Fitting a nanobody to a DUF2019 domain-containing protein

The surface our nanobody covers is mostly helical, mixing aromatic and aliphatic side chains with charged ones. It belongs to the target, a DUF2019 domain-containing protein from Bacillaceae. All structures and changes in binding described here are computed, not measured.

Target sequence: MKNEKALLDYISLARTYSDSQERGDFTKSNKAADRLRNMMKKIQSDPLMAKQMIDSLMTHTDPNVLTWTSILAFDMNYRKKEFAHILKSIAKDKSIGMQQLEAEMVLKEIYHIHFLSKH

Starting nanobody: QVQLQESGGGLVQAGGSLRLSCAASGRTFSALILGWYRQAPGKERELVATITTDGDTYYADSVRGRFTIARDNAKNTVYLQMNSLNPEDTAVYYCNARRQEFRIYSPPPYWGQGTQVTVSS

Folding the sequences together gives this model.
């Protein structure tokens, strides 16, 4: 499958970003952020590829992979309600640390959905 | 590439003040949305303040009126002025940056390593 390498590279970069942060290696995490941004731009420029990758990545279990994929979904106006639901589920999970906060940021700043954190 | 370095943390008595700085390396500082987050022991990291490229600010309710975020694009630096500190403000404070991409290119944020602020009663 032509997109299999791209899927694996995307997942690897998303995991490098979060794993490096957790280890305190912010130089590596910030470099991974740049590489992931560049890959997302490339995916966004090819609508067929973008939709195929979104469909494949939507079933992934890693919250970081899902959160950055939700931005692609928003840009493509593709499956946005499904990703809004996914983001809300991630934002409710207080056990996953920074990945919870990042999902909340995307809900608020990209999807413009107010997420109530009141107890 | 953007790298962030916080400074200005330390020990301060309740009622006191501190000014945190975050120096950004790399080009295009003026295109970054900047923010401060904090993480107290045993708690989740939380937003404290953000400042947009146009200078618009947002503050968490717990710090509104006491903290001020400001940016100096000439020095590639964002500041957090913290006044009327209380022990609940004790945390590691992290600088955060995001590129302002037009709606469809928001990359993952950049983070600094953090600076400790300890407020004694």
């Amino acid at each position: 499958m032509k997109n299999e390498k791209a899927l694996l590279d995307y997942i690897s970069l998303a995991r490098t970003y979060s794993d490096s942060q957790e280890r305190g290696d912010f130089t590596k995490s910030n470099k991974a952020a740049d590489r992931l941004r560049n890959m997302m731009k490339k995916i966004q420029s090819d609508p067929l590829m973008a939709k195929q990758m979104i469909d494949s990545l939507m079933t992934h279990t890693d919250p970081n992979v899902l959160t950055w994929t939700s931005i692609l979904a928003f840009d493509m106006n593709y499956r946005k309600k499904e990703f809004a639901h996914i983001l809300k589920s991630i934002a409710k999970d207080k056990s996953i640390g920074m990945q919870q906060l990042e999902a909340e940021m995307v809900l608020k700043e990209i999807y413009h959905i107010h997420f109530l954190s009141k107890h | 590439q953007v790298q962030l370095q916080e400074s200005g943390g330390g020990l301060v008595q309740a009622g006191g003040s501190l000014r945190l700085s975050c120096a950004a390396s790399g080009r295009t500082f003026s295109a970054l949305i900047l923010g401060w987050y904090r993480q107290a022991p045993g708690k989740e990291r939380e937003l404290v303040a953000t400042i947009t490229t146009d200078g618009d600010t947002y503050y968490a309710d717990s710090v509104r009126g006491r903290f001020t975020i400001a940016r100096d694009n000439a020095k590639n630096t964002v500041y957090l002025q913290m006044n009327s500190l209380n022990p609940e403000d004790t945390a590691v404070y992290y600088c955060n940056a995001r590129r302002q991409e037009f709606r469809i290119y928001s990359p993952p944020p950049y983070w600094g390593q953090g600076t400790q602020v300890t407020v004694s009663s």

Numbering runs sequentially along each chain, without an antibody scheme. At the start, the binder's CDR3 loop lays Pro108 against target Tyr17 and Trp68, while its framework residues Tyr37, Arg45 and Trp111 gather around target Leu101. Each design is made from, and compared with, the best so far, called the current lead.

Design 1. In our computational screen, Tyr105Leu is predicted to weaken binding sharply. Binder Tyr105 has no steady target contact to lose, and the variant cannot be placed reliably, so the contacts offer no explanation.

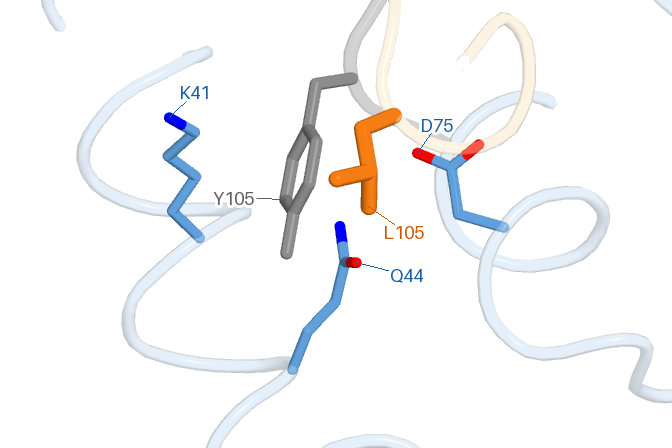
Tyr105Leu near target Lys41, Gln44 and Asp75, with the old side chain gray, the new one orange and target residues blue. Here and below, any dashes link polar atoms that lie close in one sampled model; the text counts only contacts that most of the models share.

Design 2. Following Ile104Thr/Pro108Thr, the complex shows greatly impaired predicted binding. Binder Ile104 rests against target Asp75, and Pro108 against target Tyr17, Ala33, Leu36 and Trp68. With the threonines, no dependable pose emerges. More polar side chains may suit these contacts poorly, though we cannot separate the two mutations.

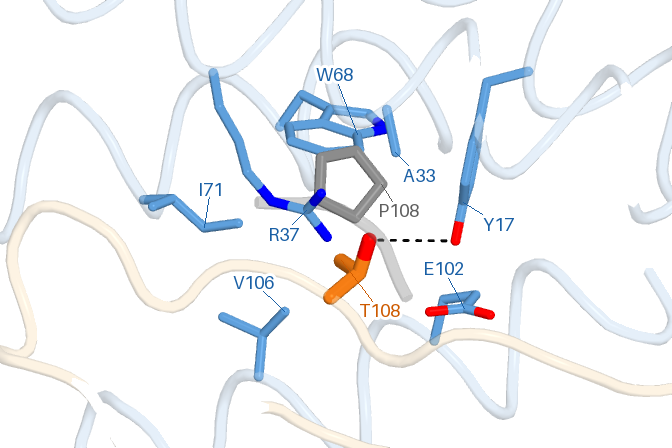
Pro108Thr with target Tyr17, Ala33 and Trp68.

Design 3. Once Tyr105Trp/Pro109Ile is made, the binder is expected to grip far more loosely than the current lead. Binder Pro109 touches target Trp68 and makes a backbone hydrogen bond to target Tyr17. The variant's placement is again uncertain; added bulk or the loss of proline's rigidity might unsettle the loop.

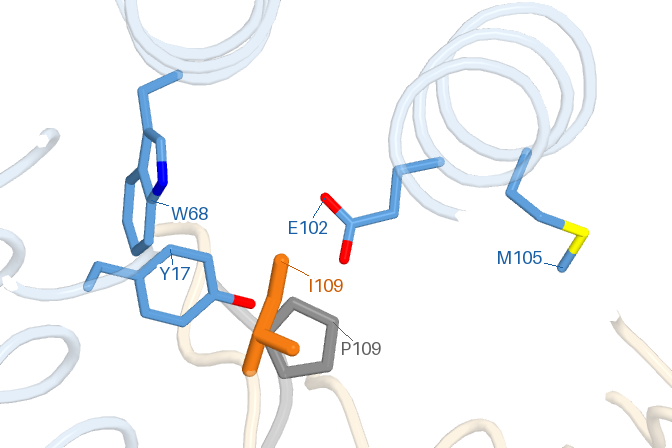
Pro109Ile with target Tyr17, Trp68 and Met105.

Design 4. Here's the takeaway for Arg99Tyr: predicted binding improves. Binder Arg99 lies against target Arg37, putting two positive charges together. Tyrosine keeps the contact without the charge, which probably relieves repulsion. Binder Pro109 also gains contact with target Glu102 and Met105, while binder Glu101 loses its salt bridge to target Lys41. This becomes the current lead.

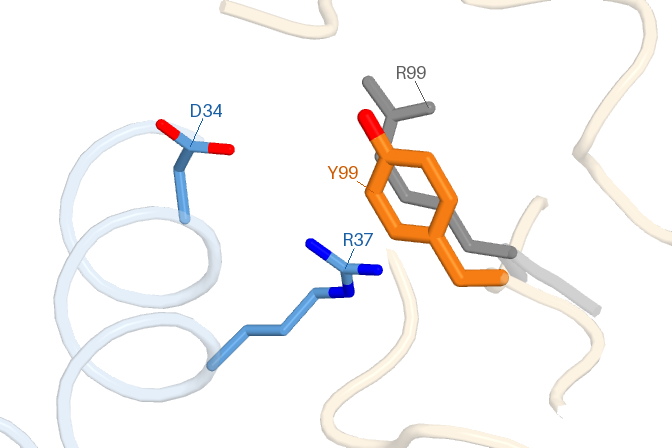
Arg99Tyr with target Asp34 and Arg37.

Design 5. The modelled interaction between the target and the Glu101Asp/Tyr105Gly variant suffers badly. In the current lead, binder Glu101 forms a salt bridge with target Arg37, and Tyr105 leans on target Glu109. Aspartate has less reach and glycine has no side chain. Both only graze the target, and the binder adopts a different pose.

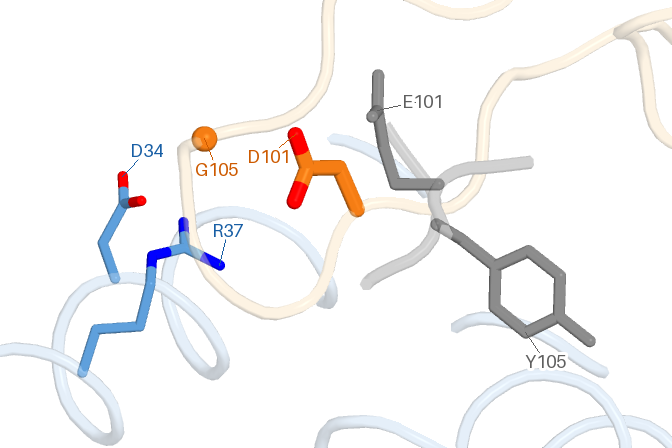
Glu101Asp/Tyr105Gly with target Asp34 and Arg37, the old binder laid onto the new pose.

Design 6. Our screen predicts that Tyr105His/Pro108Met weakens binding severely. Binder Met108 reaches target Ile71 and Glu102 while keeping Tyr17 and Trp68, but His105 leaves target Glu109. Binder Tyr99 and Glu101 also lose hold of target Arg37. Promising contacts at one position do not guarantee a better complex.

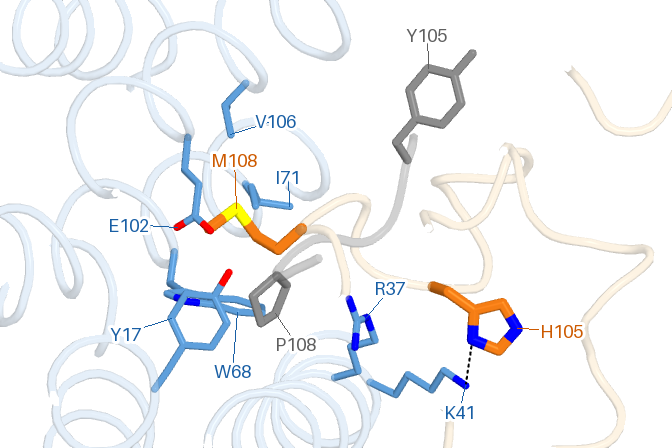
Tyr105His/Pro108Met with target Tyr17, Arg37, Trp68 and Ile71.

Design 7. Following Arg98Tyr/Pro107Glu, computed binding is much impaired. Binder Arg98 gives up its salt bridge to target Glu109, and Pro107 its contact with target Trp68 and Ile71. Neither replacement finds a steady partner, and the pose shifts. Removing a charge pair and putting an acid beside nonpolar residues could both be costly.

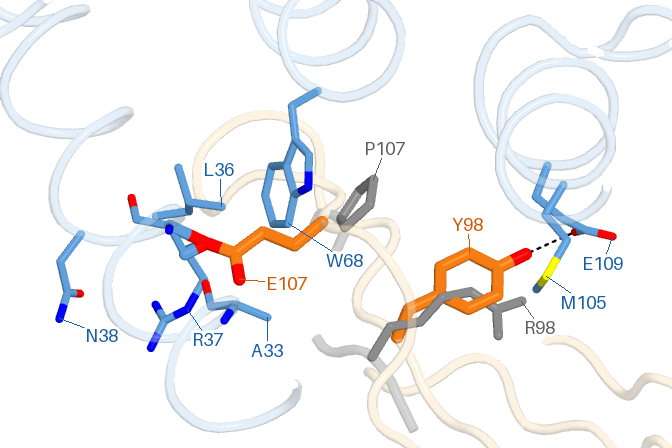
Arg98Tyr/Pro107Glu with target Arg37, Trp68, Met105 and Glu109.

Design 8. With Arg98Leu/Tyr105Arg made, the binder is predicted to hold the target much more loosely than the current lead does. Binder Leu98 touches target Glu109 and Ile110 but cannot form a salt bridge. Binder Arg105 brings a charge against nonpolar target Phe74 and Ile110. Both residues make contact, but their chemistry appears mismatched.

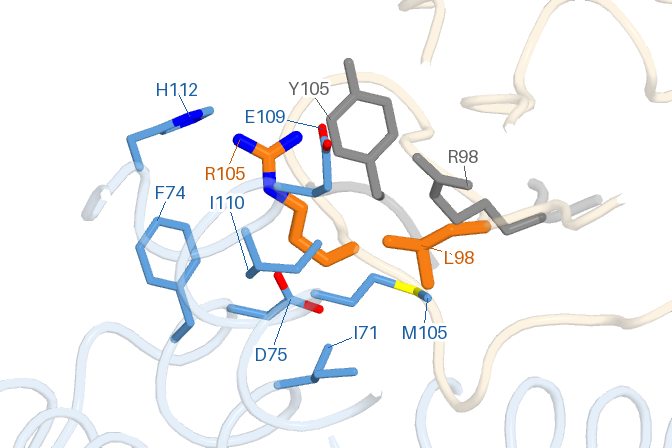
Arg98Leu/Tyr105Arg with target Phe74, Glu109 and Ile110.

Design 9. The takeaway for Tyr105Phe is that predicted binding deteriorates steeply. Only a hydroxyl is removed, yet the binder's ring leaves target Glu109 and merely brushes target Arg37 and Asp75, and the pose shifts. The hydroxyl may help position this loop, although no hydrogen bond from it is seen.

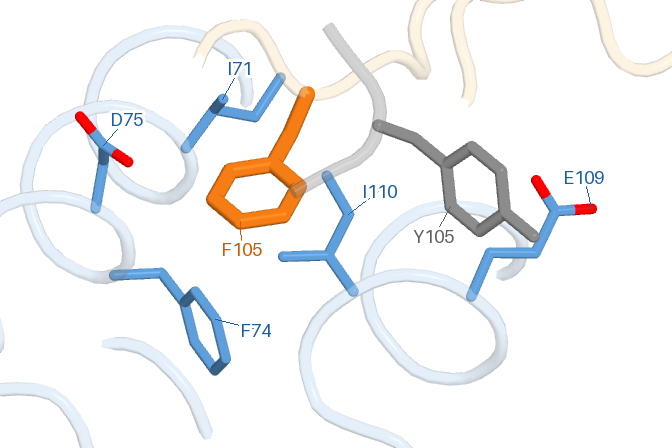
Tyr105Phe with target Phe74, Asp75 and Glu109.

Design 10. The predicted interaction with the Arg98Thr/Tyr110Lys variant suffers heavily. Binder Tyr110 lies along target Asn30, Ala33 and Asp34, hydrogen bonding to the last. Lysine could in principle pair with that aspartate, but neither it nor binder Thr98 keeps a steady contact. The salt bridge to target Glu109 goes too, and the binder sits differently.

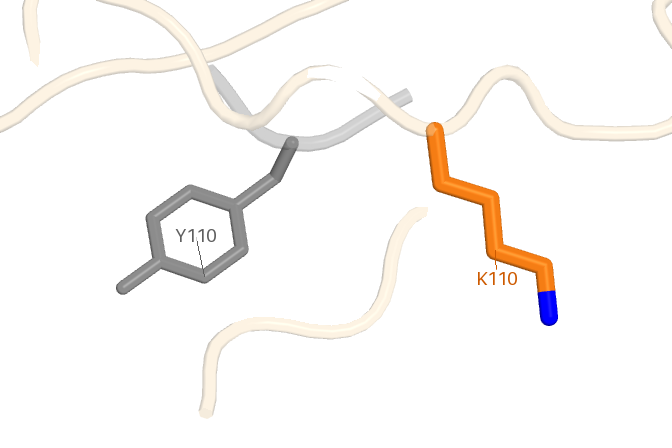
Tyr110Lys, with the old binder laid onto the new pose and no target residue near enough to draw.

Design 11. In the screen, Tyr99Arg/Gln100Arg is predicted to weaken binding greatly. Binder position 100 has no steady contact either way, while Arg99 again places positive charge beside target Arg37. This fits the repulsion inferred in design 4, though the second arginine may contribute.

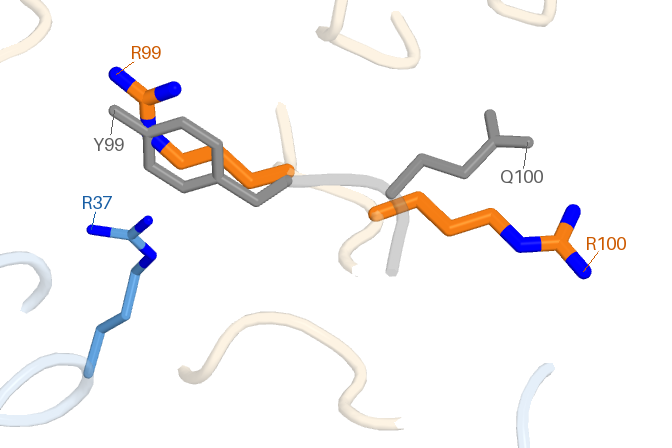
Tyr99Arg/Gln100Arg with target Arg37.

Design 12. Following Pro108Asn/Tyr110Ile, the complex shows far poorer modelled binding. Polar Asn108 on the binder abandons the nonpolar patch around target Tyr17 and Trp68, and Ile110 has no hydroxyl to offer target Asp34. With both footholds gone, the binder takes another pose.

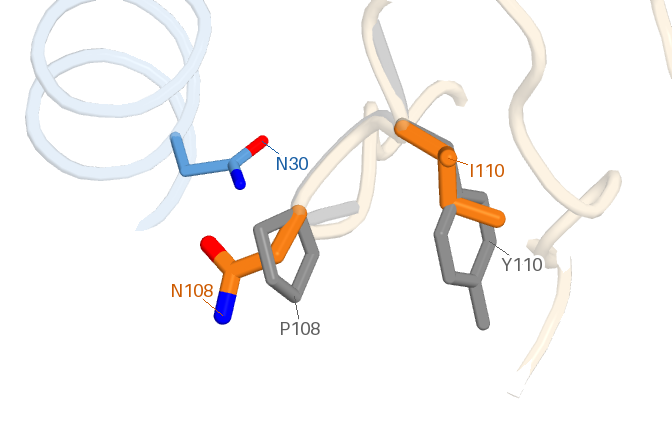
Pro108Asn/Tyr110Ile with target Asn30, the old binder laid onto the new pose.

Design 13. Once Pro107Val/Pro108Leu is made, the binder is expected to grip more tightly than the current lead. Binder Val107 keeps target Ile71 and adds Val106, Glu109 and Ile110. Binder Leu108 keeps target Trp68, trades Tyr17, Ala33 and Leu36 for Ile71, Glu102, Met105 and Val106, and makes a backbone hydrogen bond to target Arg37. Binder Tyr105 now meets target Met40 and hydrogen bonds to target Arg37 and Asp75, while Tyr99 and Glu101 release that arginine. Replacing both prolines plausibly lets the loop settle its branched side chains into this largely nonpolar surface. The pair joins Tyr99 in the new lead.

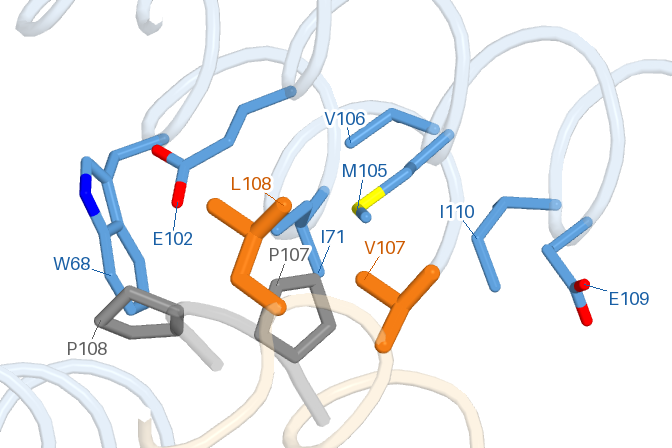
Pro107Val/Pro108Leu with target Trp68, Ile71, Val106 and Ile110.

Design 14. Here's the takeaway for Tyr58Val/Leu108Phe: computed binding deteriorates sharply. In the binder's CDR2, Tyr58 touches target Ser117, a contact valine does not keep. Binder Phe108 exchanges target Met105 and Val106 for Tyr17 and Thr67. The pose shifts, and framework Tyr37 parts from target Leu101 and Met105.

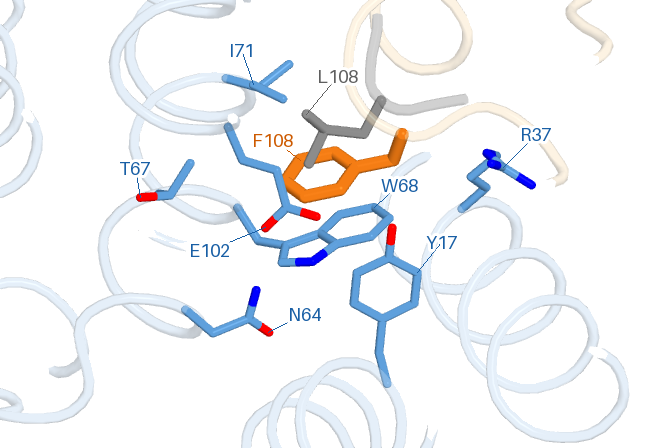
Leu108Phe with target Tyr17, Thr67, Trp68 and Ile71.

Design 15. The interaction between the target and the Pro109Tyr variant is predicted to suffer greatly. Binder Pro109 rests on target Met105; tyrosine instead makes a backbone hydrogen bond to target Tyr17. The binder moves, pulling framework Gln3 off target Thr27 and Asn30. A compact residue seems better suited here.

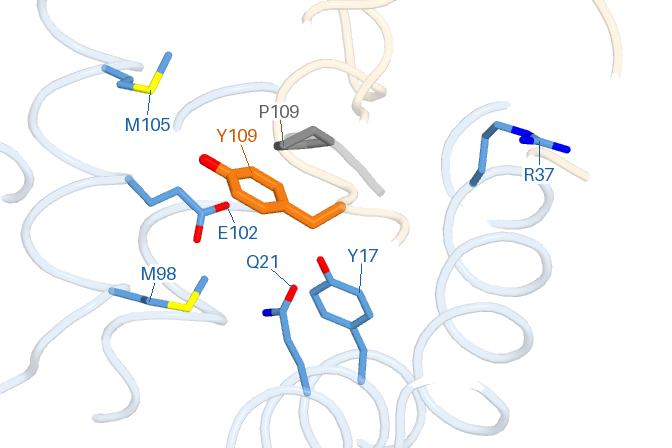
Pro109Tyr with target Tyr17, Glu102 and Met105.

Design 16. Our screen predicts that Leu108Phe alone weakens binding severely, so this mutation needs no help from Tyr58Val to do harm. The ring again swaps target Met105 and Val106 for Tyr17 and Thr67, and the shifted binder loses framework contacts to target Asn30 and Leu101. A rigid ring probably fits this space less well than leucine.

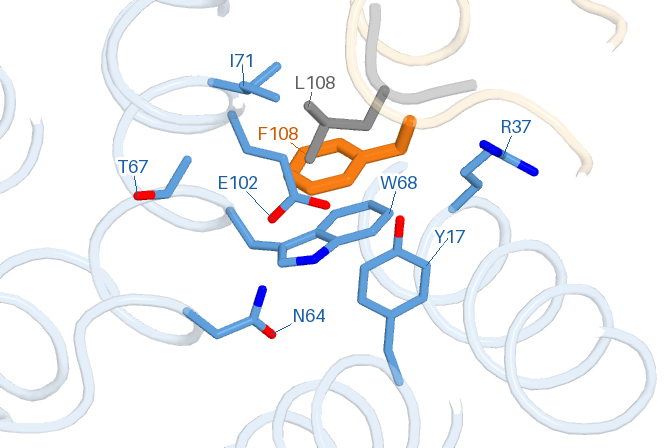
Leu108Phe with target Tyr17, Trp68 and Glu102.

Design 17. Following Tyr105Phe/Ser106Asn, the complex shows improved predicted binding. Binder Phe105 loses the hydrogen bond to target Asp75 and contact with Ile71, but keeps its backbone bond to target Arg37, stays against Met40, Lys41 and Asp75, and adds Gln44. Binder position 106 only skims target Arg37 before and after, so the contacts do not clearly explain the gain. Unlike in design 9, the ring is already seated by target Met40, which may make the hydroxyl dispensable, though Asn106 could also matter. Both mutations carry forward.

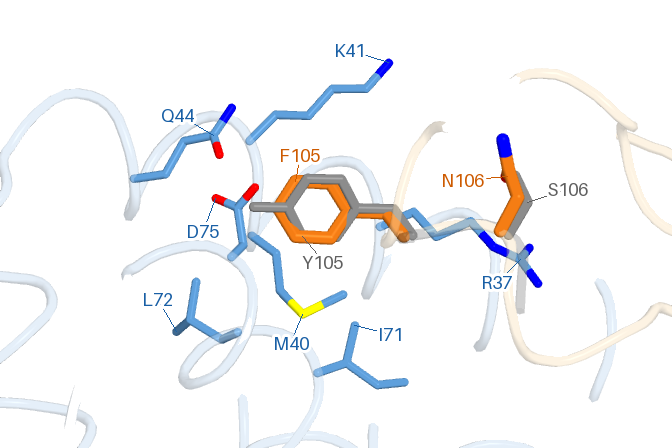
Tyr105Phe/Ser106Asn with target Arg37, Met40, Lys41, Gln44 and Asp75.

Design 18. Once Leu108Ile/Tyr110Thr is made, the binder is predicted to grip more loosely than the current lead. Binder Ile108 keeps leucine's contacts except target Met105. Binder Thr110 still touches target Asn30 but loses the hydrogen bonds to Asp34 and Arg37, presumably for lack of reach. Framework Gln3 also comes away from the target.

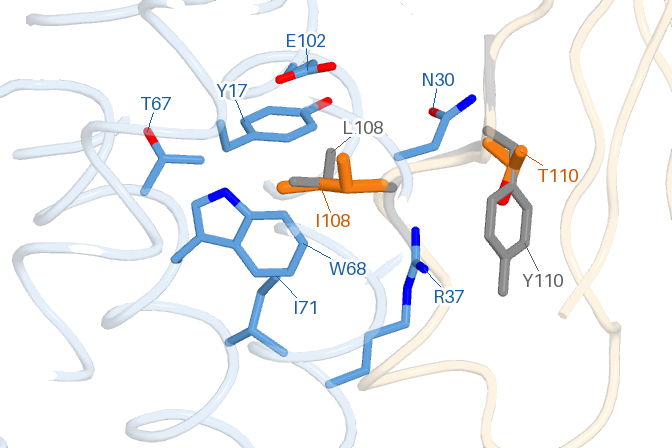
Leu108Ile/Tyr110Thr with target Asn30, Arg37, Trp68 and Ile71.

The best overall is design 17, carrying Arg99Tyr/Tyr105Phe/Ser106Asn/Pro107Val/Pro108Leu. Its interface is modelled confidently, and its predicted binding is far better than at the start.

Final nanobody: QVQLQESGGGLVQAGGSLRLSCAASGRTFSALILGWYRQAPGKERELVATITTDGDTYYADSVRGRFTIARDNAKNTVYLQMNSLNPEDTAVYYCNARYQEFRIFNVLPYWGQGTQVTVSS

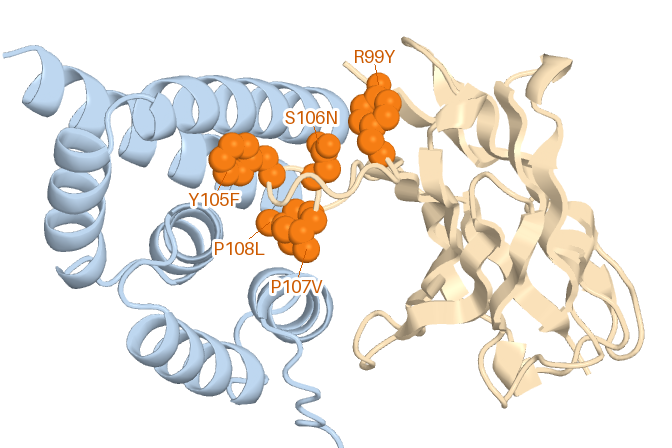
The final complex, with the target pale blue, the binder pale orange and side chains that differ from the start as orange spheres.

What does this target want? The predictions favor branched nonpolar side chains at binder positions 107 and 108, valine and leucine together, against target Trp68, Ile71, Val106 and Ile110. They favor an aromatic ring at binder 105 beside target Met40 and compact Pro109 on target Met105, with the binder's backbone at 105 and 108 bonding to target Arg37. They also support keeping binder Ile104 near target Phe74, Arg98 paired with target Glu109, and Tyr110 bonded to target Asp34 and Arg37, although these were changed only alongside other mutations.

The predictions disfavor positive charge at binder 99, near target Arg37, and aromatic bulk at binder 108 or 109. Polar replacements at 107 and 108 also fare poorly in the pairs tried. Finally, they favor a loop that leaves the framework seated, with binder Gln3 on target Thr27 and Asn30, and binder Tyr37, Arg45 and Trp111 around target Leu101.